# Tuning an antibody Fv against the RNase P protein

The target was the protein component of ribonuclease P from Eubacteriales, part of the enzyme that trims the 5′ leader from precursor tRNA. The binding site combined a patch of β-strands with neighboring helices and loops bearing several lysines and arginines.

Target sequence: MKFTTSLKKNHEFKRVYTRGKSVASSHVVLYCLKNGYNANRLGITVGSKVGNAVIRNRVRRRLKEIYRISEDMFSKGWDLVLVSRVRAGEADFKEIRSDFLQVAAKLGLVKQPGLKKEC

Starting Fv: VH: QVKLVQSGAEVKKPGASVKVSCKASGYTLINHDYAWVRQAPGQGLEWIGEIEAVDGYTNYAQKFQGRATMTADTSTSTVYMELSSLRSEDTAVYYCARVFHIPEYFEVWGQGTTVTVSS VL: DIQMTQSPSSLSASVGDRVTITCQASQDIDKNLNWYQQKPGKAPKLLIYYADDLASGVPSRFSGSGSGTDYTFTISSLQPEDIATYYCQQSYSYPDTFGGGTKVEIK

Predicted complex (target, then binder):
Amino acid sequence: MKFTTSLKKNHEFKRVYTRGKSVASSHVVLYCLKNGYNANRLGITVGSKVGNAVIRNRVRRRLKEIYRISEDMFSKGWDLVLVSRVRAGEADFKEIRSDFLQVAAKLGLVKQPGLKKEC
Amino acid sequence: QVKLVQSGAEVKKPGASVKVSCKASGYTLINHDYAWVRQAPGQGLEWIGEIEAVDGYTNYAQKFQGRATMTADTSTSTVYMELSSLRSEDTAVYYCARVFHIPEYFEVWGQGTTVTVSS
Amino acid sequence: DIQMTQSPSSLSASVGDRVTITCQASQDIDKNLNWYQQKPGKAPKLLIYYADDLASGVPSRFSGSGSGTDYTFTISSLQPEDIATYYCQQSYSYPDTFGGGTKVEIK
Repeated sequence: MKFTTSLKKNHEFKRVYTRGKSVASSHVVLYCLKNGYNANRLGITVGSKVGNAVIRNRVRRRLKEIYRISEDMFSKGWDLVLVSRVRAGEADFKEIRSDFLQVAAKLGLVKQPGLKKEC
Repeated sequence: QVKLVQSGAEVKKPGASVKVSCKASGYTLINHDYAWVRQAPGQGLEWIGEIEAVDGYTNYAQKFQGRATMTADTSTSTVYMELSSLRSEDTAVYYCARVFHIPEYFEVWGQGTTVTVSS
Repeated sequence: DIQMTQSPSSLSASVGDRVTITCQASQDIDKNLNWYQQKPGKAPKLLIYYADDLASGVPSRFSGSGSGTDYTFTISSLQPEDIATYYCQQSYSYPDTFGGGTKVEIK
């Protein structure tokens, strides 16, 4: 992670859930809340209905990896909570990643390309 | 402020069907899940099922599988629950509730719809 | 299906009393346990989620605790407006299930 640390405390998650905006997809829900820092903080939550502990840990690792490989695309200054949905337990990595990118874009969290070009 | 407004009371004969509506007065129906819970006179709460509004994915309690059909209409911000082959024991107040994703709980409840099944 | 055994089914207490209600799940539900208050003729209202987290706007006299299969709901000082039926509900696995309810009355 280049500019993102973990959300760790339950009240930090609760604040994002209650004050933030969210977009849902079939495999994930992404919550976001402005934090006032020049950095991001990421929480990842995988619910019990997704599967057993082995499945939940795998989904958690996949969600963390999906964010990590996409971090450079994100605007800074956001507290983020990435939530798995039930179908994430059986989904392919690419399906989950596609959903993640879609919800992040819908929330306006992805930096705008194209304006940097001299064309 | 999310508010769930349900359709009015229904009186049905055994063998009929009933369709209860639940209109969300939030602008993000698609971002949330909705549960249906019923309560027979003088009895406790019974979960019927849940719908993911994003694409209509449903989970039903086994007791209602094959009789209950839940749908979502994002253009009208309304979810529906239809119960077929009604019996006198289906007489109850039917509630819709918005489901918070994780941890899961029913954060906002509709006012309830009384369904009476009698000859 | 996970059975939720809630006790007692009813109780009477005086204003200012400490009230305790318990729920036992038929299997470990890992704190996926919520508490609702329902007044006559009204929809249920969330009080406690995830075993011990207080819902927004809920008075601090309400609290929850527990883990595994055993969960407790407490009203530290019963008030007249707390007359209601209280339900626990597990959200650990489908189908969601509720306890049988506890009717709380004032003596």

Numbering is sequential along each chain, and binder residues carry a VH or VL label. At the start, VH D33, E52 and D55 formed salt bridges around target R85 and R87, while VH E104 and VL D96 paired with target K49. CDR-H3 lay against target Y17 and the strands, and CDR-L3 met target S48, K49 and V86.

All structures and binding effects here were computed and would need testing at the bench.

## 1. VH N31→W

When introduced into the starting design, the initial baseline, VH N31→W was predicted to impair binding severely. This CDR-H1 asparagine had only grazed target S22, V23 and A24. With tryptophan, the complex could not be modelled reliably, perhaps because the indole was too bulky to sit beside that strand.

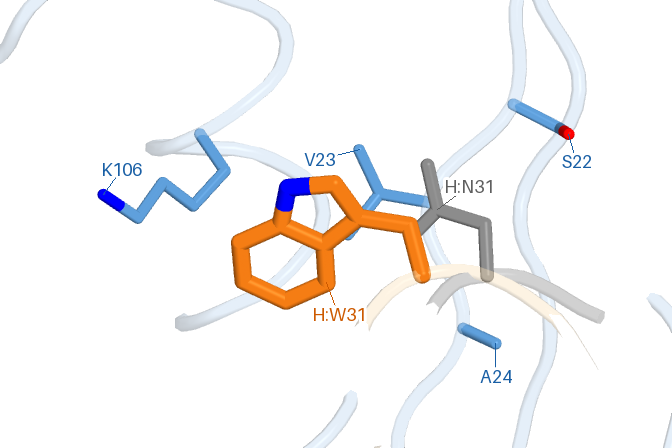
VH N31→W near target S22, V23 and A24, with the old side chain gray, the new one orange and target residues blue. In every panel, a dashed line is a polar contact in that particular model; the text goes by what most predictions agree on, which may be fewer bonds.

## 2. VH E104→W

For this binder, VH E104→W was computed to be binding-neutral and was not kept. In CDR-H3, a salt bridge to target K49 gave way to packing against the same lysine. Contact with the broad ring may have offset the lost charge pair.

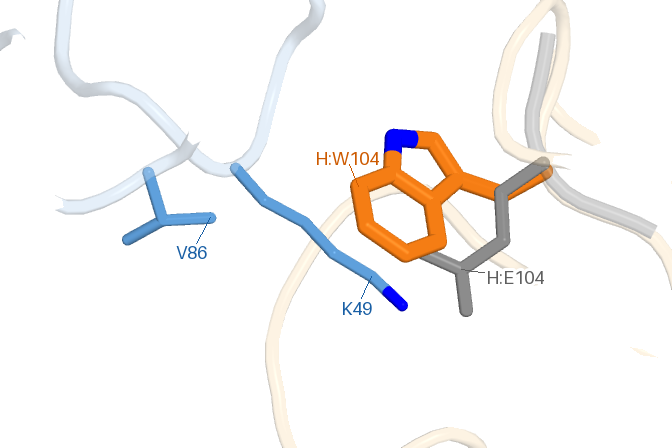
VH E104→W beside target K49 and V86.

## 3. VH Y57→F

In the VH Y57→F candidate, the modelled interaction with the target was preserved. Either ring at this CDR-H2 position rested against target R87, suggesting that the hydroxyl contributed little. The baseline retained tyrosine.

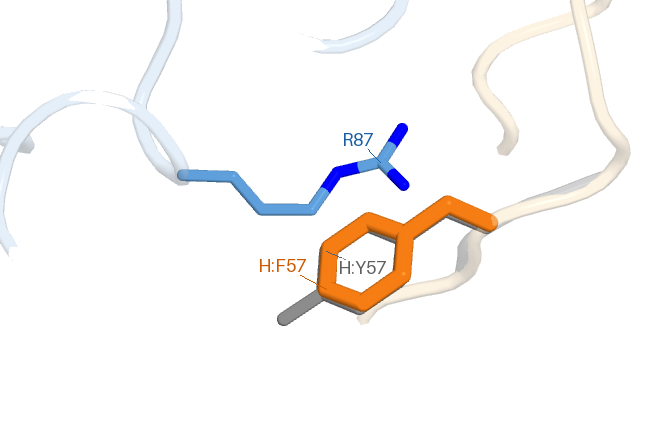
VH Y57→F beside target R87.

## 4. VH N31→I

In terms of predicted binding, VH N31→I was a step backward from the baseline. Isoleucine pressed against target S22, V23 and A24, which asparagine had only skimmed. Elsewhere, VH E104 gained packing on target K49 and VL S91 a backbone hydrogen bond to target S48, but VH H101 lost its contact with target V29. The added contacts may have come at the cost of a poorer overall fit.

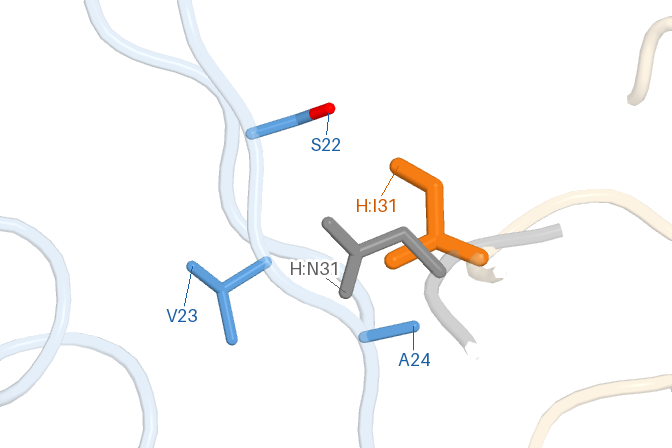
VH N31→I alongside target S22, V23 and A24.

## 5. VH N31→V

The VH N31→V candidate was dropped, as it was predicted to bind worse. Valine replaced asparagine's light touch on the strand with packing on target V23. Since hydrophobic residues of three sizes had all fared poorly, the position probably favored asparagine's polar amide, and bulk alone seemed an incomplete explanation.

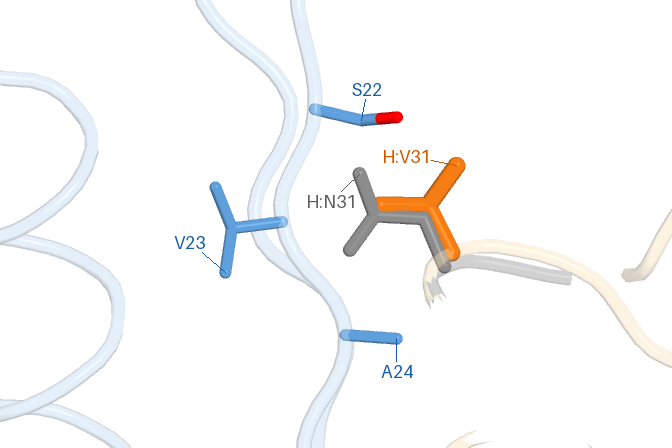
VH N31→V alongside target S22, V23 and A24.

## 6. VL Y94→G

Per the model, binding after VL Y94→G moved sharply downward. This CDR-L3 tyrosine had lain against target K49 and V86, and the glycine candidate yielded no trustworthy bound structure. Removing the ring presumably took away that packing surface and may also have loosened the loop.

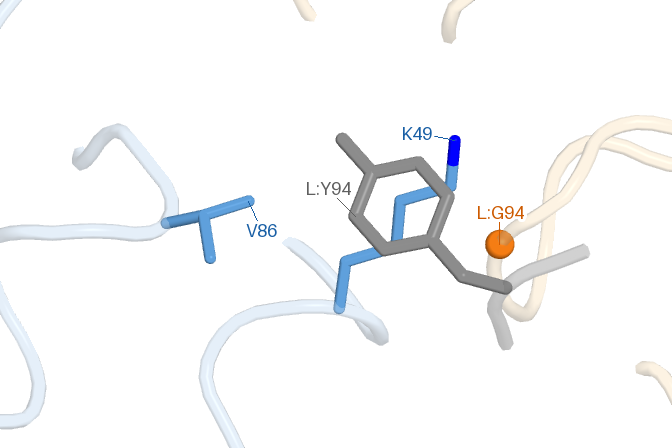
VL Y94→G near target K49 and V86.

## 7. VL Y49→F

Introducing VL Y49→F had essentially no effect on predicted binding, and the baseline stood. Both residues at this framework position merely brushed target K14, so the hydroxyl seemed dispensable in this setting.

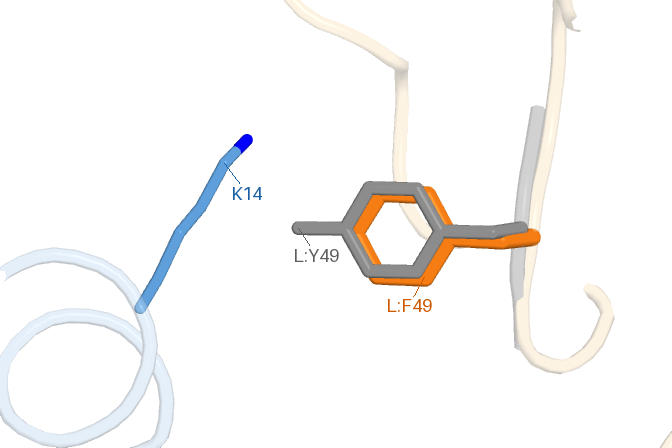
VL Y49→F near target K14.

## 8. VH E52→Y

For this binder, VH E52→Y was predicted to help binding, and the candidate became the baseline. The CDR-H2 glutamate had packed against target R85 and formed salt bridges with target R85 and R87. Tyrosine kept only the packing, but new close contacts appeared elsewhere: VH D55 with target S26, VH I102 with target Y17, and VH E104 with target K49.

Aromatic rings pair well with arginine's flat guanidinium group, and VH D33 and D55 still supplied countercharges. The glutamate's charge may therefore have been expendable, with the ring letting the wider interface settle more snugly.

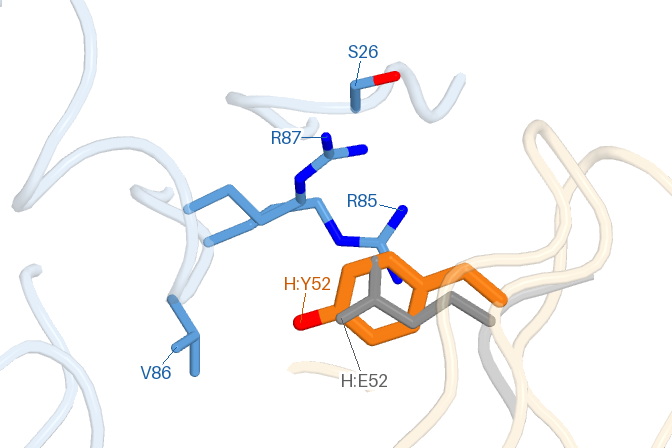
VH E52→Y among target S26, R85, V86 and R87.

## 9. VH F100→H

In the VH F100→H candidate, the computed interaction was about as strong as in the new baseline, which stayed in place. Phenylalanine in CDR-H3 had leaned on target Y17, whereas histidine made only glancing contact with target Y31. The contacts did not explain why losing that packing cost so little.

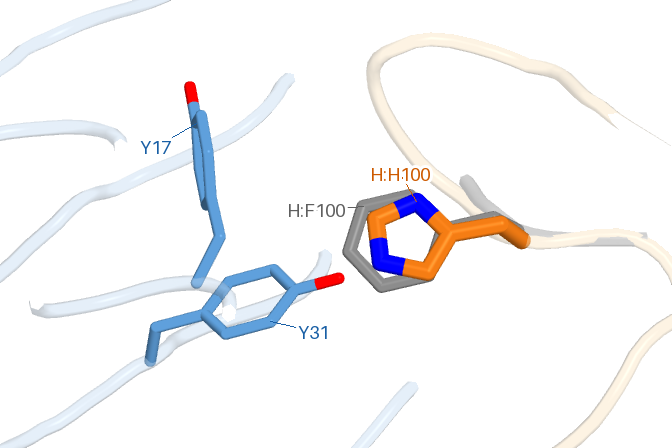
VH F100→H with target Y17 and Y31.

## 10. VH Y52→R

In predicted binding, VH Y52→R was a step back from the baseline. Like tyrosine, arginine lay against target R85, and it added a hydrogen bond to the backbone of target S26. However, it also placed a positive charge close to target R85, and repulsion plausibly outweighed the new bond.

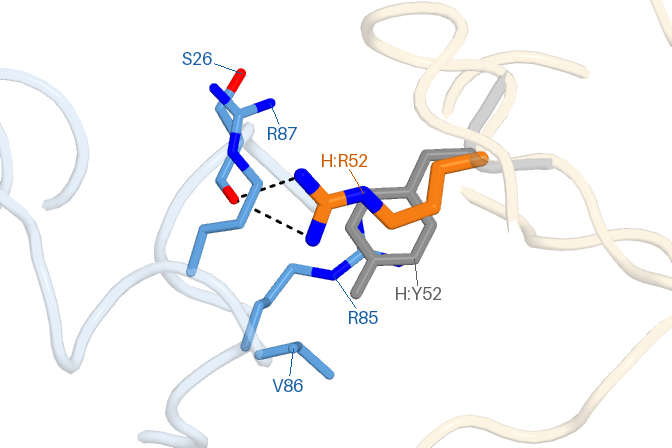
VH Y52→R among target S26, R85, V86 and R87.

## 11. VH Y52→W

The VH Y52→W candidate brought no gain and no loss in expected binding, so tyrosine stayed. The larger ring extended its packing from target R85 to target V86 and R87, while VL Y94 lost contact with target V86. These changes may have cancelled out, and the result fitted a preference for an aromatic residue here.

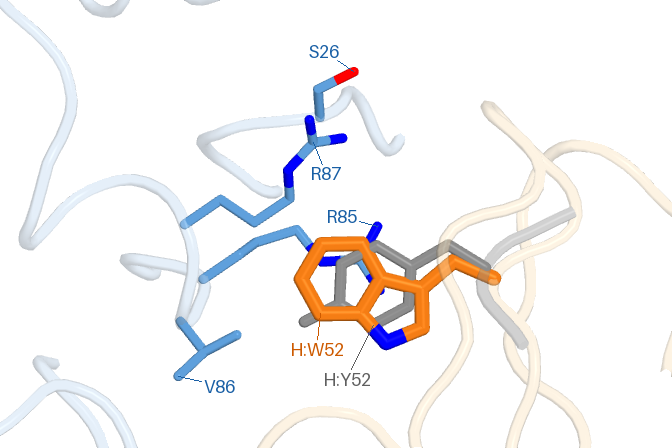
VH Y52→W among target S26, R85, V86 and R87.

## 12. VL Y94→H

Per the model, binding after VL Y94→H fell below the baseline. Histidine still lay against target K49 and added a hydrogen bond to it, but no longer packed against target V86. VH E104 also lost its packing on target K49. Together with the glycine result, this suggested a benefit from a ring large enough to span both target residues.

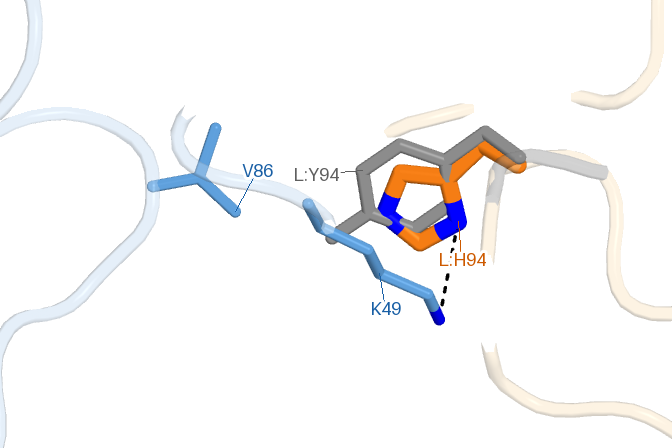
VL Y94→H beside target K49 and V86.

## 13. VL Y92→I

When introduced into the baseline, VL Y92→I greatly impaired predicted binding. The backbone hydrogen bond from this CDR-L3 position to target S48 survived, but the packing against that serine vanished, as did that of VH E104 on target K49. A β-branched side chain apparently could not replace the flat ring at this helix.

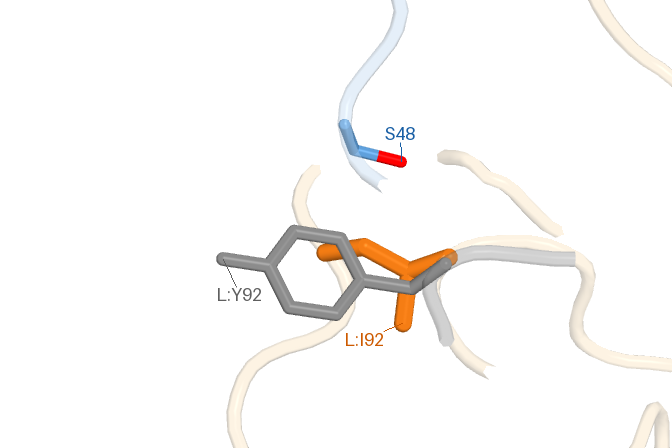
VL Y92→I beside target S48.

## 14. VH D33→E

For this binder, VH D33→E was predicted to hinder binding. Glutamate kept the CDR-H1 salt bridge to target R85 and added packing there, yet packing was lost between VH D55 and target S26 and between VH I102 and target Y17. With the charge unchanged, the extra methylene may have nudged the neighboring loops out of position.

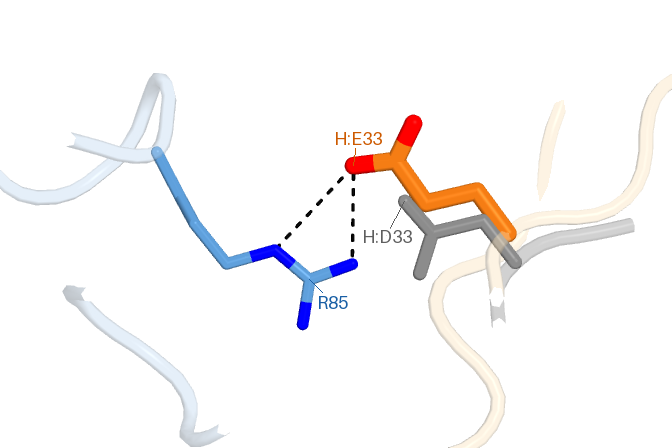
VH D33→E beside target R85.

## 15. VL N32→Y

In the VL N32→Y candidate, the modelled interaction held steady, and the substitution was not carried forward. The CDR-L1 asparagine had scarcely reached target S48, and tyrosine only skimmed target G47 and S48. The larger side chain seemed to find little useful surface.

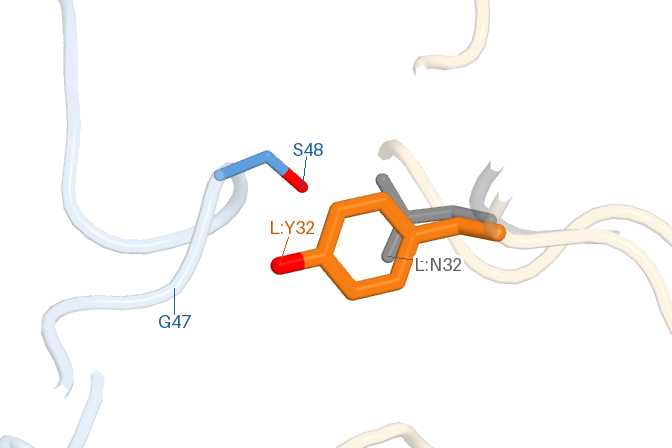
VL N32→Y near target G47 and S48.

## 16. VH P103→Y

In terms of predicted binding, VH P103→Y was an improvement over the baseline and was kept. The CDR-H3 proline had made no consistent target contact, and tyrosine only brushed target Y17. Meanwhile, VH N31 lost a hydrogen bond to the backbone of target S22, and VH I102 lost its packing on target T45. These contacts did not account for the gain, though removing proline's backbone constraint might have let the loop adopt a more suitable shape.

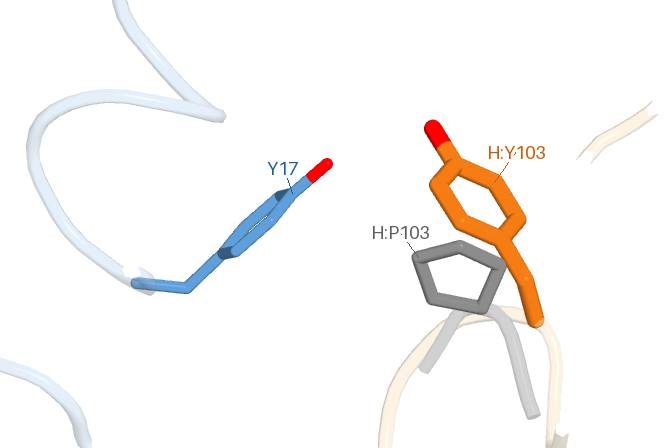
VH P103→Y near target Y17.

## The final design and what the target favored

The best design carried VH E52→Y/VH P103→Y. It was predicted to bind far better than the starting Fv, and its interface was modelled with confidence.

Final Fv: VH: QVKLVQSGAEVKKPGASVKVSCKASGYTLINHDYAWVRQAPGQGLEWIGEIYAVDGYTNYAQKFQGRATMTADTSTSTVYMELSSLRSEDTAVYYCARVFHIYEYFEVWGQGTTVTVSS VL: DIQMTQSPSSLSASVGDRVTITCQASQDIDKNLNWYQQKPGKAPKLLIYYADDLASGVPSRFSGSGSGTDYTFTISSLQPEDIATYYCQQSYSYPDTFGGGTKVEIK

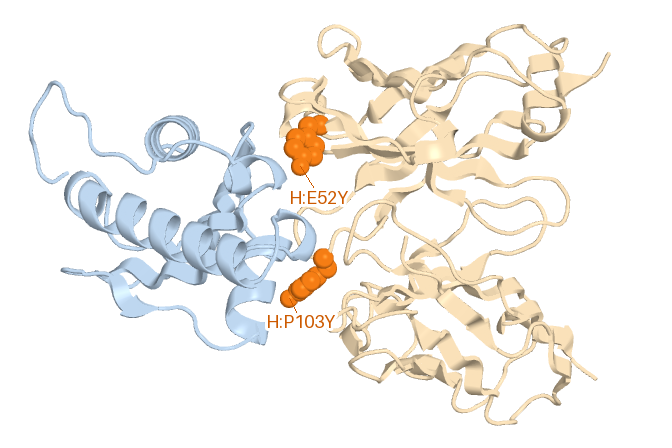
The whole final complex, with the target pale blue, the binder pale orange and the side chains of VH E52→Y/VH P103→Y as orange spheres.

The predictions favored meeting this basic site with both acidic and aromatic side chains. Around target R85 and R87, that meant a short aspartate at VH 33, tyrosine or tryptophan at VH 52 and tyrosine or phenylalanine at VH 57. Around target S48, K49 and V86, the preferred residues were tyrosines at VL 92 and VL 94, with glutamate or tryptophan at VH 104. VH D55 and VL D96 supplied further salt bridges, and VH H101 and I102 covered target V29, Y17 and V83, although none of these four binder positions was varied.

The predictions also preferred tyrosine to proline at VH 103, and polar asparagine at VH 31, which in the final complex hydrogen-bonded to the backbone of target A24. VH 100, VL 32 and VL 49 each tolerated the one substitution tried. The changes to avoid, by these estimates, were hydrophobic residues at VH 31, a longer acid at VH 33, a positive charge at VH 52 and smaller replacements for VL Y92 or VL Y94.